Designing a minibinder against MelA

The target is the VOC domain of MelA from Shewanella colwelliana.

Target sequence: GIEFTEFATPDLDFMHKVFIDFGFSKLKKHKQKDIVYYKQNDINFLLNNEKQGFSAQFAKTHGPAISSMGWRVEDANFAFEGAVARGAKPAADEVKDLPYPAIYGIGDSLIYFIDTFGDDNNIYTSDFEA

Starting binder sequence: STQGAYLVLVKILLVQAAFADDAGLRRVAGRGRALRERFLREHPEERRYIEEVYRAFQQALKLDPLGRLIAAAFIRERFH

Predicted structure:
């Protein structure tokens, strides 16, 4: 299943208000990147306001948009290697704002492979802070 | 842009629909109708785009949860 949906935006205030209006709560902020974590029940949204890099360029090109999705897998490196072996284009480390294996998905968006999810061992406890 | 604003709201609805039970799907469908009506009223110059996106939204609601997420990722602005 899907772990998160990441939105890139040139207008942080607009997207924050939209997320609140749709019932999401702002919970955490990424330790290293300008990325904010919102949650509604089992739905995890990331709001990326980085000024440079893939997400910033994505937002400049598209306006507010879905820039990536995180997919739950049992083993992220195995899934990544399998996808690349089947012809997927890998995303280089300097492209990604998050430290997880990723490929290019539909359009120019990214698919991250996430193998840490659930109660106490998930990316929001390890990579984000209150 | 008007097209970008409409599209991102529809995409949020599709992601919510991917996690929804039957009652949640009805709420998402209702919000989609209301959103379409509001944007057509406020931005009649974008009618063709709004109707195209709304049609894709309606078709996506008929899909399973994975199909709704794929639709959210696939639907794009018309670029210039």
């Amino acid at each position: 299943g899907i772990e998160f949906t990441e939105f890139a935006t040139p207008d942080l205030d607009f997207m924050h208000k939209v997320f609140i209006d749709f019932g999401f709560s702002k919970l955490k902020k990424h330790k290293q990147k300008d990325i904010v974590y919102y949650k509604q029940n089992d739905i995890n949204f990331l709001l990326n306001n980085e000024k440079q890099g893939f997400s910033a360029q994505f937002a400049k090109t598209h306006g507010p948009a879905i820039s990536s999705m995180g997919w739950r897998v049992e083993d992220a490196n195995f899934a990544f290697e399998g996808a690349v072996a089947r012809g997927a284009k890998p995303a280089a480390d300097e492209v990604k704002d998050l430290p997880y294996p990723a490929i290019y998905g539909i359009g120019d968006s990214l698919i991250y492979f996430i193998d840490t999810f659930g109660d106490d061992n998930n990316i929001y406890t390890s990579d984000f802070e209150a | 842009s008007t097209q970008g604003a409409y599209l991102v709201l529809v995409k949020i609805l599709l992601v919510q629909a991917a996690f929804a039970d039957d009652a949640g799907l009805r709420r998402v469908a209702g919000r989609g109708r209301a959103l379409r009506e509001r944007f057509l009223r406020e931005h009649p110059e974008e009618r063709r785009y709004i109707e195209e996106v709304y049609r894709a939204f309606q078709q996506a609601l008929k899909l399973d949860p994975l199909g709704r997420l794929i639709a959210a990722a696939f639907i794009r602005e018309r670029f210039h």

All structures and binding changes described here come from computed predictions of each variant's interface, not from measurements.

The first round makes the mutation R76Q, and the binder bearing it is predicted to engage the target more tightly than the starting design does. On the binder's fourth helix, Arg76 only grazes the target's Phe58 and the stretch from Ile106 to Ser109. Gln76 settles against the target's Phe58, Ala65 and Ile66 and hydrogen bonds to the Ile66 backbone. Binder Ala73 and His80 also pick up contacts with target Ile106 and His62, respectively. The shorter, neutral side chain probably fits this spot better. This variant becomes the current lead.

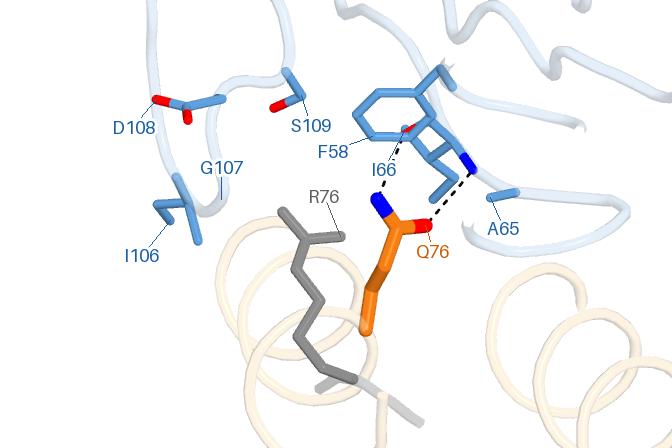
R76Q near target Phe58, Ala65 and Ile66, with the old side chain in gray, the new one in orange and target residues in blue. Here and below, any dashes link polar atoms that lie close in one sampled model; only those that persist from model to model count as bonds in the text.

The predicted outcome for E77A, with the current lead as the point of comparison, is a loss. Binder Glu77, also on the fourth helix, rests against the target's loop residue Gly107, which alanine hardly reaches. Binder Gln76 also loses touch with target Phe58, and new contacts from binder His80 to target His62 and Ala65 apparently do not compensate. The lead is unchanged.

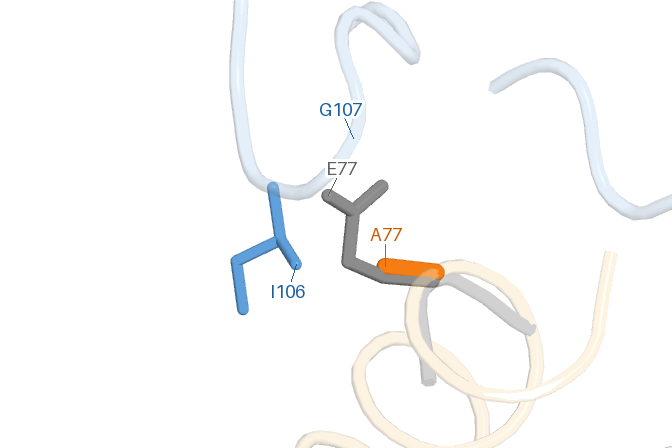
E77A beside target Ile106 and Gly107.

In simulations of the complex, the L9Q/F74E/E77A/H80S variant is predicted to bind more favorably than the current lead. On the binder's first helix, Gln9 keeps leucine's contacts with target Val18 and Phe22, and on the fourth, Glu74 lies against target Ile106 as phenylalanine did. At the binder's tail, Ser80 stays beside target His62 and adds a hydrogen bond to it. Elsewhere, binder Ala5 meets target Phe14, and binder Lys11 hydrogen bonds to the backbone of target Pro64. E77A is unfavorable alone, so its companions may offset it or alter its effect, but none can be credited individually. All four mutations carry forward.

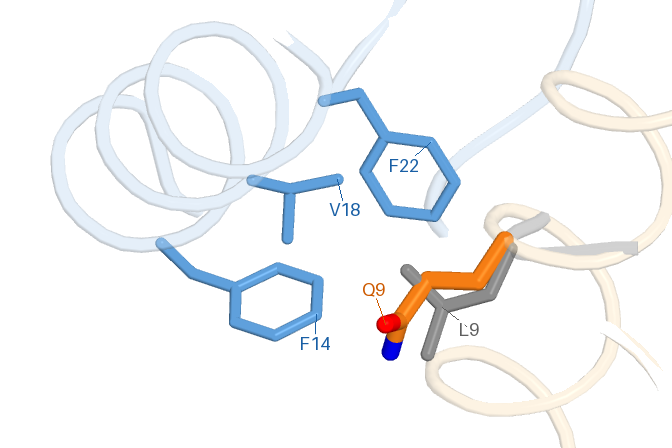
L9Q beside target Phe14, Val18 and Phe22.

The binder bearing Q9M/K11M/F19R/Q76E is expected to engage the target about as tightly as the current lead does. Binder Met9 adds contact with target Phe14, while binder Met11 cannot make lysine's hydrogen bond. Binder Glu76 keeps the bond to the target's Ile66 backbone. On the first helix, binder Arg19 forms a salt bridge with target Asp42 and a hydrogen bond to the backbone of target Ile2, but brings its positive charge near target Arg72. Gains and costs may cancel, and the set is not kept.

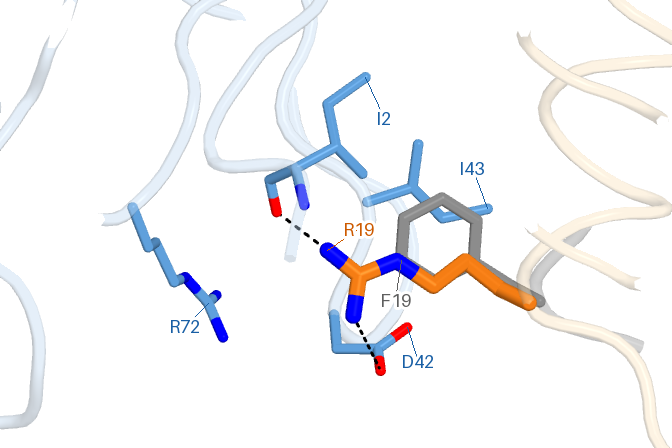
F19R among target Ile2, Asp42, Ile43 and Arg72.

For F19M, the computed outcome against the current lead is a loss. The binder's Phe19 ring spans target Ile2, Asp42 and Ile43, whereas methionine gives up Ile2. Other contacts fall away too, including binder Lys11's hydrogen bond and the salt bridge from binder Arg31 to target Asp21. A broad, rigid ring may seat this part of the helix better than a flexible methionine. Phenylalanine stays.

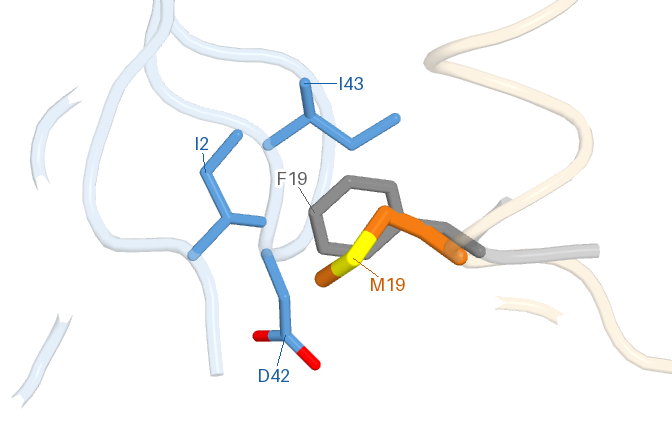
F19M beside target Ile2, Asp42 and Ile43.

Modelled with the target, the Q9M variant binds about as favorably as the current lead and is not adopted. Binder Met9 reaches target Phe14 in addition to Val18 and Phe22, but the extra hydrophobic contact brings no clear benefit. The binder also loses the Lys11 hydrogen bond, the Arg31 salt bridge and Phe19's contact with target Ile2. Those same losses may therefore not fully explain the previous round.

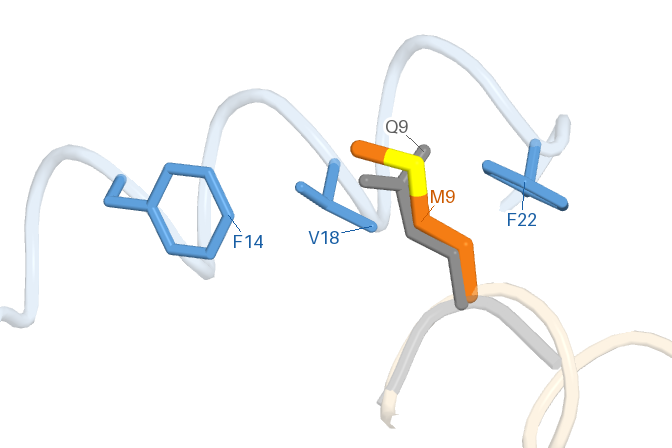
Q9M beside target Phe14, Val18 and Phe22.

With K11F/R31K/L69R/E74W, the binder is predicted to hold the target about as tightly as the current lead does. Binder Phe11 trades a hydrogen bond for contact with target Ala65, and binder Lys31 loses the salt bridge. On the binder's fourth helix, Arg69 keeps leucine's contact with target Ile2 and adds target Trp71, while Trp74 takes glutamate's place against target Ile106. The combination offers no net advantage, so the lead stands.

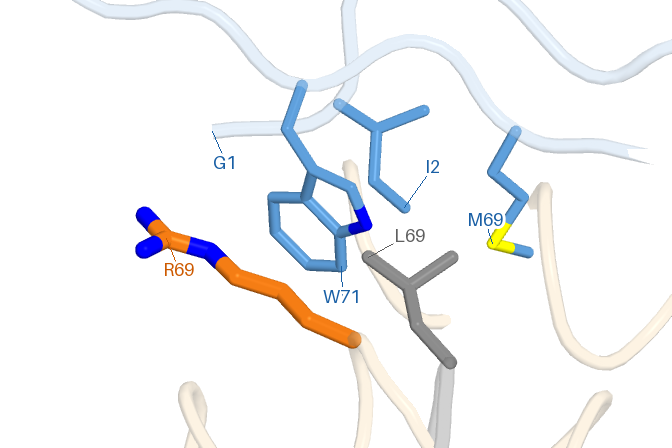
L69R near target Ile2, Met69 and Trp71.

The predicted outcome for I12Y/Q16T/L69W/E74F, relative to the current lead, is a large loss. The binder cannot be placed reliably on the target, so only the old contacts offer clues. Binder Ile12, on the first helix, sits among the target's Phe7, Phe19, Phe22 and Phe45, where tyrosine could be too bulky and would bring a polar hydroxyl. Binder Gln16 hydrogen bonds to target Gln40 and the backbone of target Phe22, partners that threonine may be too short to reach. Both explanations are plausible, but the mutations at binder positions 69 and 74 could also contribute. None is kept.

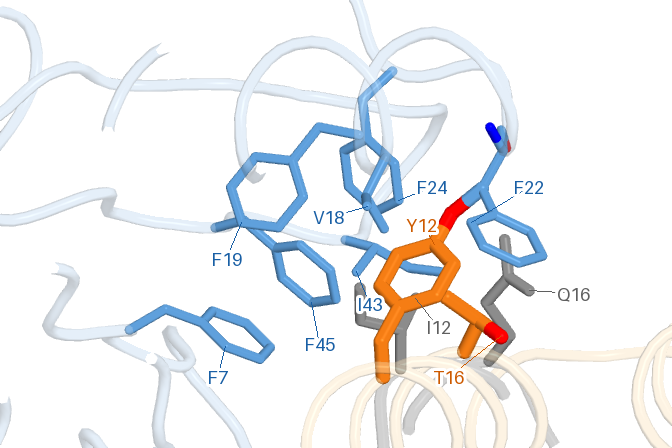
I12Y and Q16T with target residues including Phe7, Phe19, Phe22, Ile43 and Phe45.

In the modelled complex, the A5F variant binds about as favorably as the current lead. Near the start of the binder's first helix, Ala5 already touches target Phe14, and the much larger ring finds no additional partner. Extra bulk seems unnecessary here, and alanine remains.

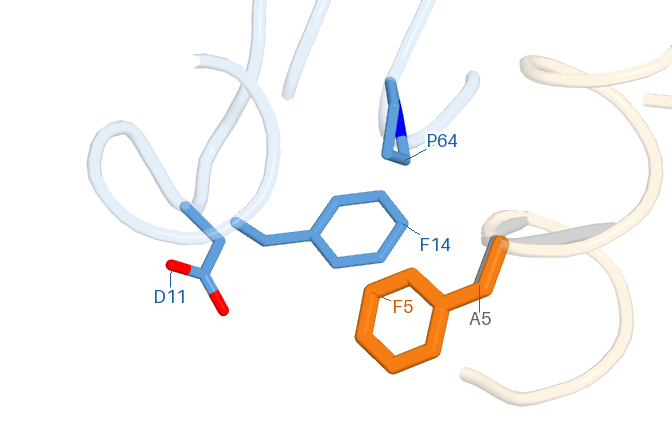
A5F near target Asp11, Phe14 and Pro64.

The binder bearing R31K alone is expected to engage the target about as tightly as the current lead does. Arg31, on the binder's second helix, pairs with target Asp21 and leans on target Phe22. Lysine keeps the charge but loses the salt bridge and only brushes the ring, which suggests that these contacts contribute little. Arginine is retained.

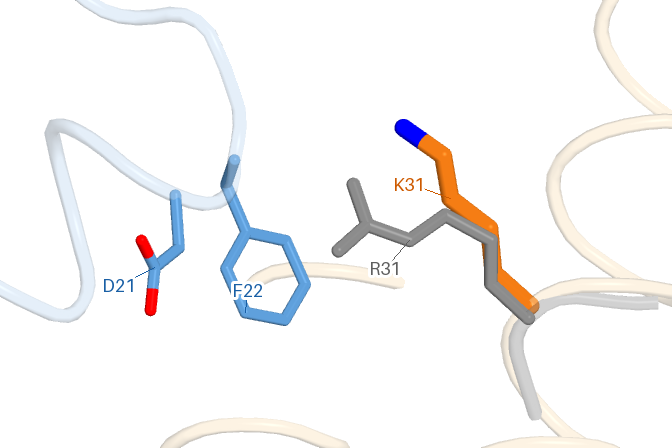
R31K beside target Asp21 and Phe22.

For I70F, the computed comparison with the current lead is a wash. Ile70, on the binder's fourth helix, only skims target Ile106, whereas phenylalanine rests against it. Binder Arg31 meanwhile loses its salt bridge. More contact with this one loop residue seems to add little, and isoleucine stays.

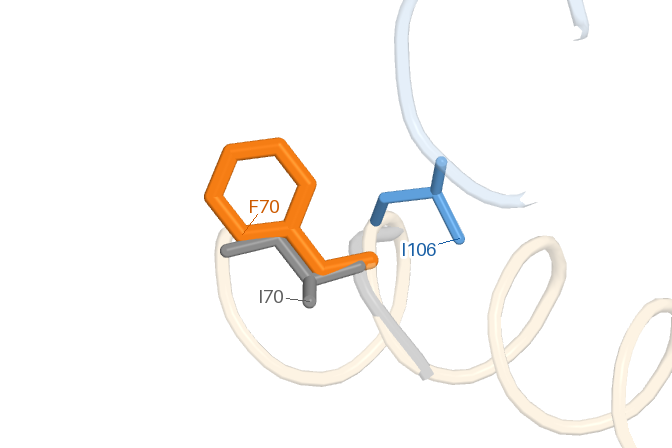
I70F beside target Ile106.

In simulations, the R31A variant is predicted to bind about as favorably as the current lead. Alanine removes both the charge and the reach of binder Arg31, leaving no lasting target contact at this position. Together with the lysine result, this suggests that a salt bridge can look convincing and still be dispensable, perhaps because water competes well for the charged groups. The lead stays as it is.

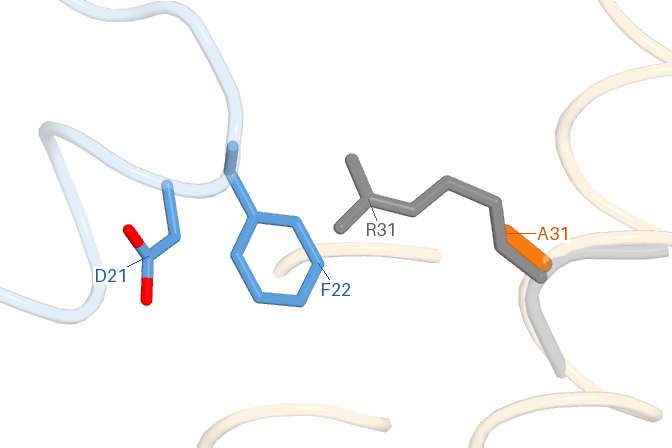
R31A near target Asp21 and Phe22.

The binder bearing A73L is predicted to engage the target more tightly than the current lead does. On the binder's fourth helix, Ala73 reaches only target Ile106. Leucine keeps that contact and extends to the target's strand residues Ile66 and Met69, probably filling a hydrophobic hollow that alanine leaves open. This variant becomes the current lead.

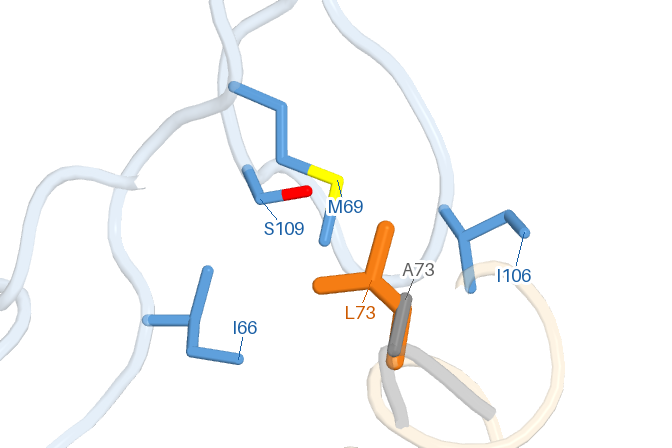
A73L among target Ile66, Met69 and Ile106.

The computed outcome for L73V, set against the current lead, is a wash. Binder Val73 keeps target Met69 and Ile106 but falls short of Ile66. Valine may fill enough of the hollow, or shifts elsewhere, such as binder Gln76 regaining target Phe58, may compensate. Leucine is retained.

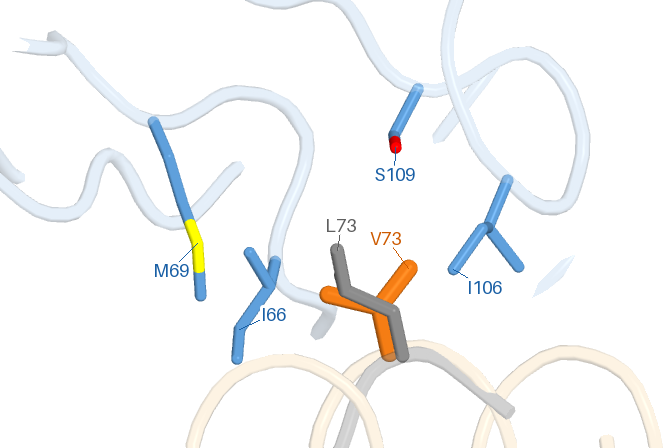
L73V among target Ile66, Met69 and Ile106.

The best design overall carries L9Q/A73L/F74E/R76Q/E77A/H80S. It is predicted to bind far better than the starting design, and its interface is modelled with confidence.

Final binder sequence: STQGAYLVQVKILLVQAAFADDAGLRRVAGRGRALRERFLREHPEERRYIEEVYRAFQQALKLDPLGRLIAALEIQARFS

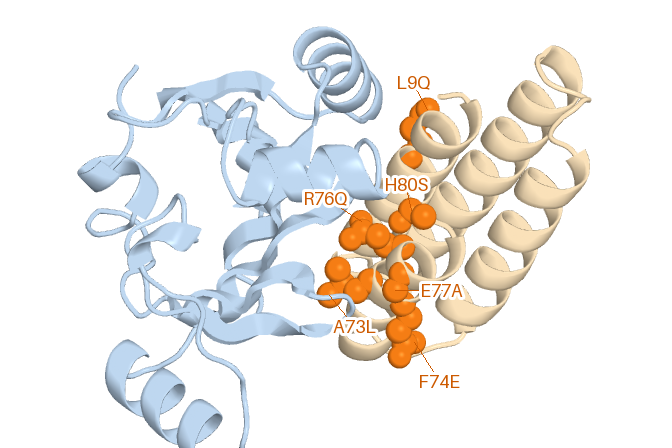
The final complex, with the target in pale blue, the binder in pale orange and the side chains that differ from the start as orange spheres.

The predictions favor a binder that covers this largely hydrophobic site with its first and fourth helices. On the first, they favor hydrophobic Val8, Ile12, Leu13 and Val15 against the target's phenylalanine cluster, Gln16 for its hydrogen bonds, and phenylalanine over methionine at position 19. On the fourth, binder Leu66 and Leu69 cover target Trp71, position 73 does best with leucine or valine, and position 76 prefers glutamine, which bonds to the target's Ile66 backbone, over arginine. Larger hydrophobic side chains at binder positions 5, 9 and 70 bring no predicted benefit, and position 31 needs no charge. The predictions argue against trimming binder Glu77 to alanine on its own and, most strongly, against the combination I12Y/Q16T/L69W/E74F.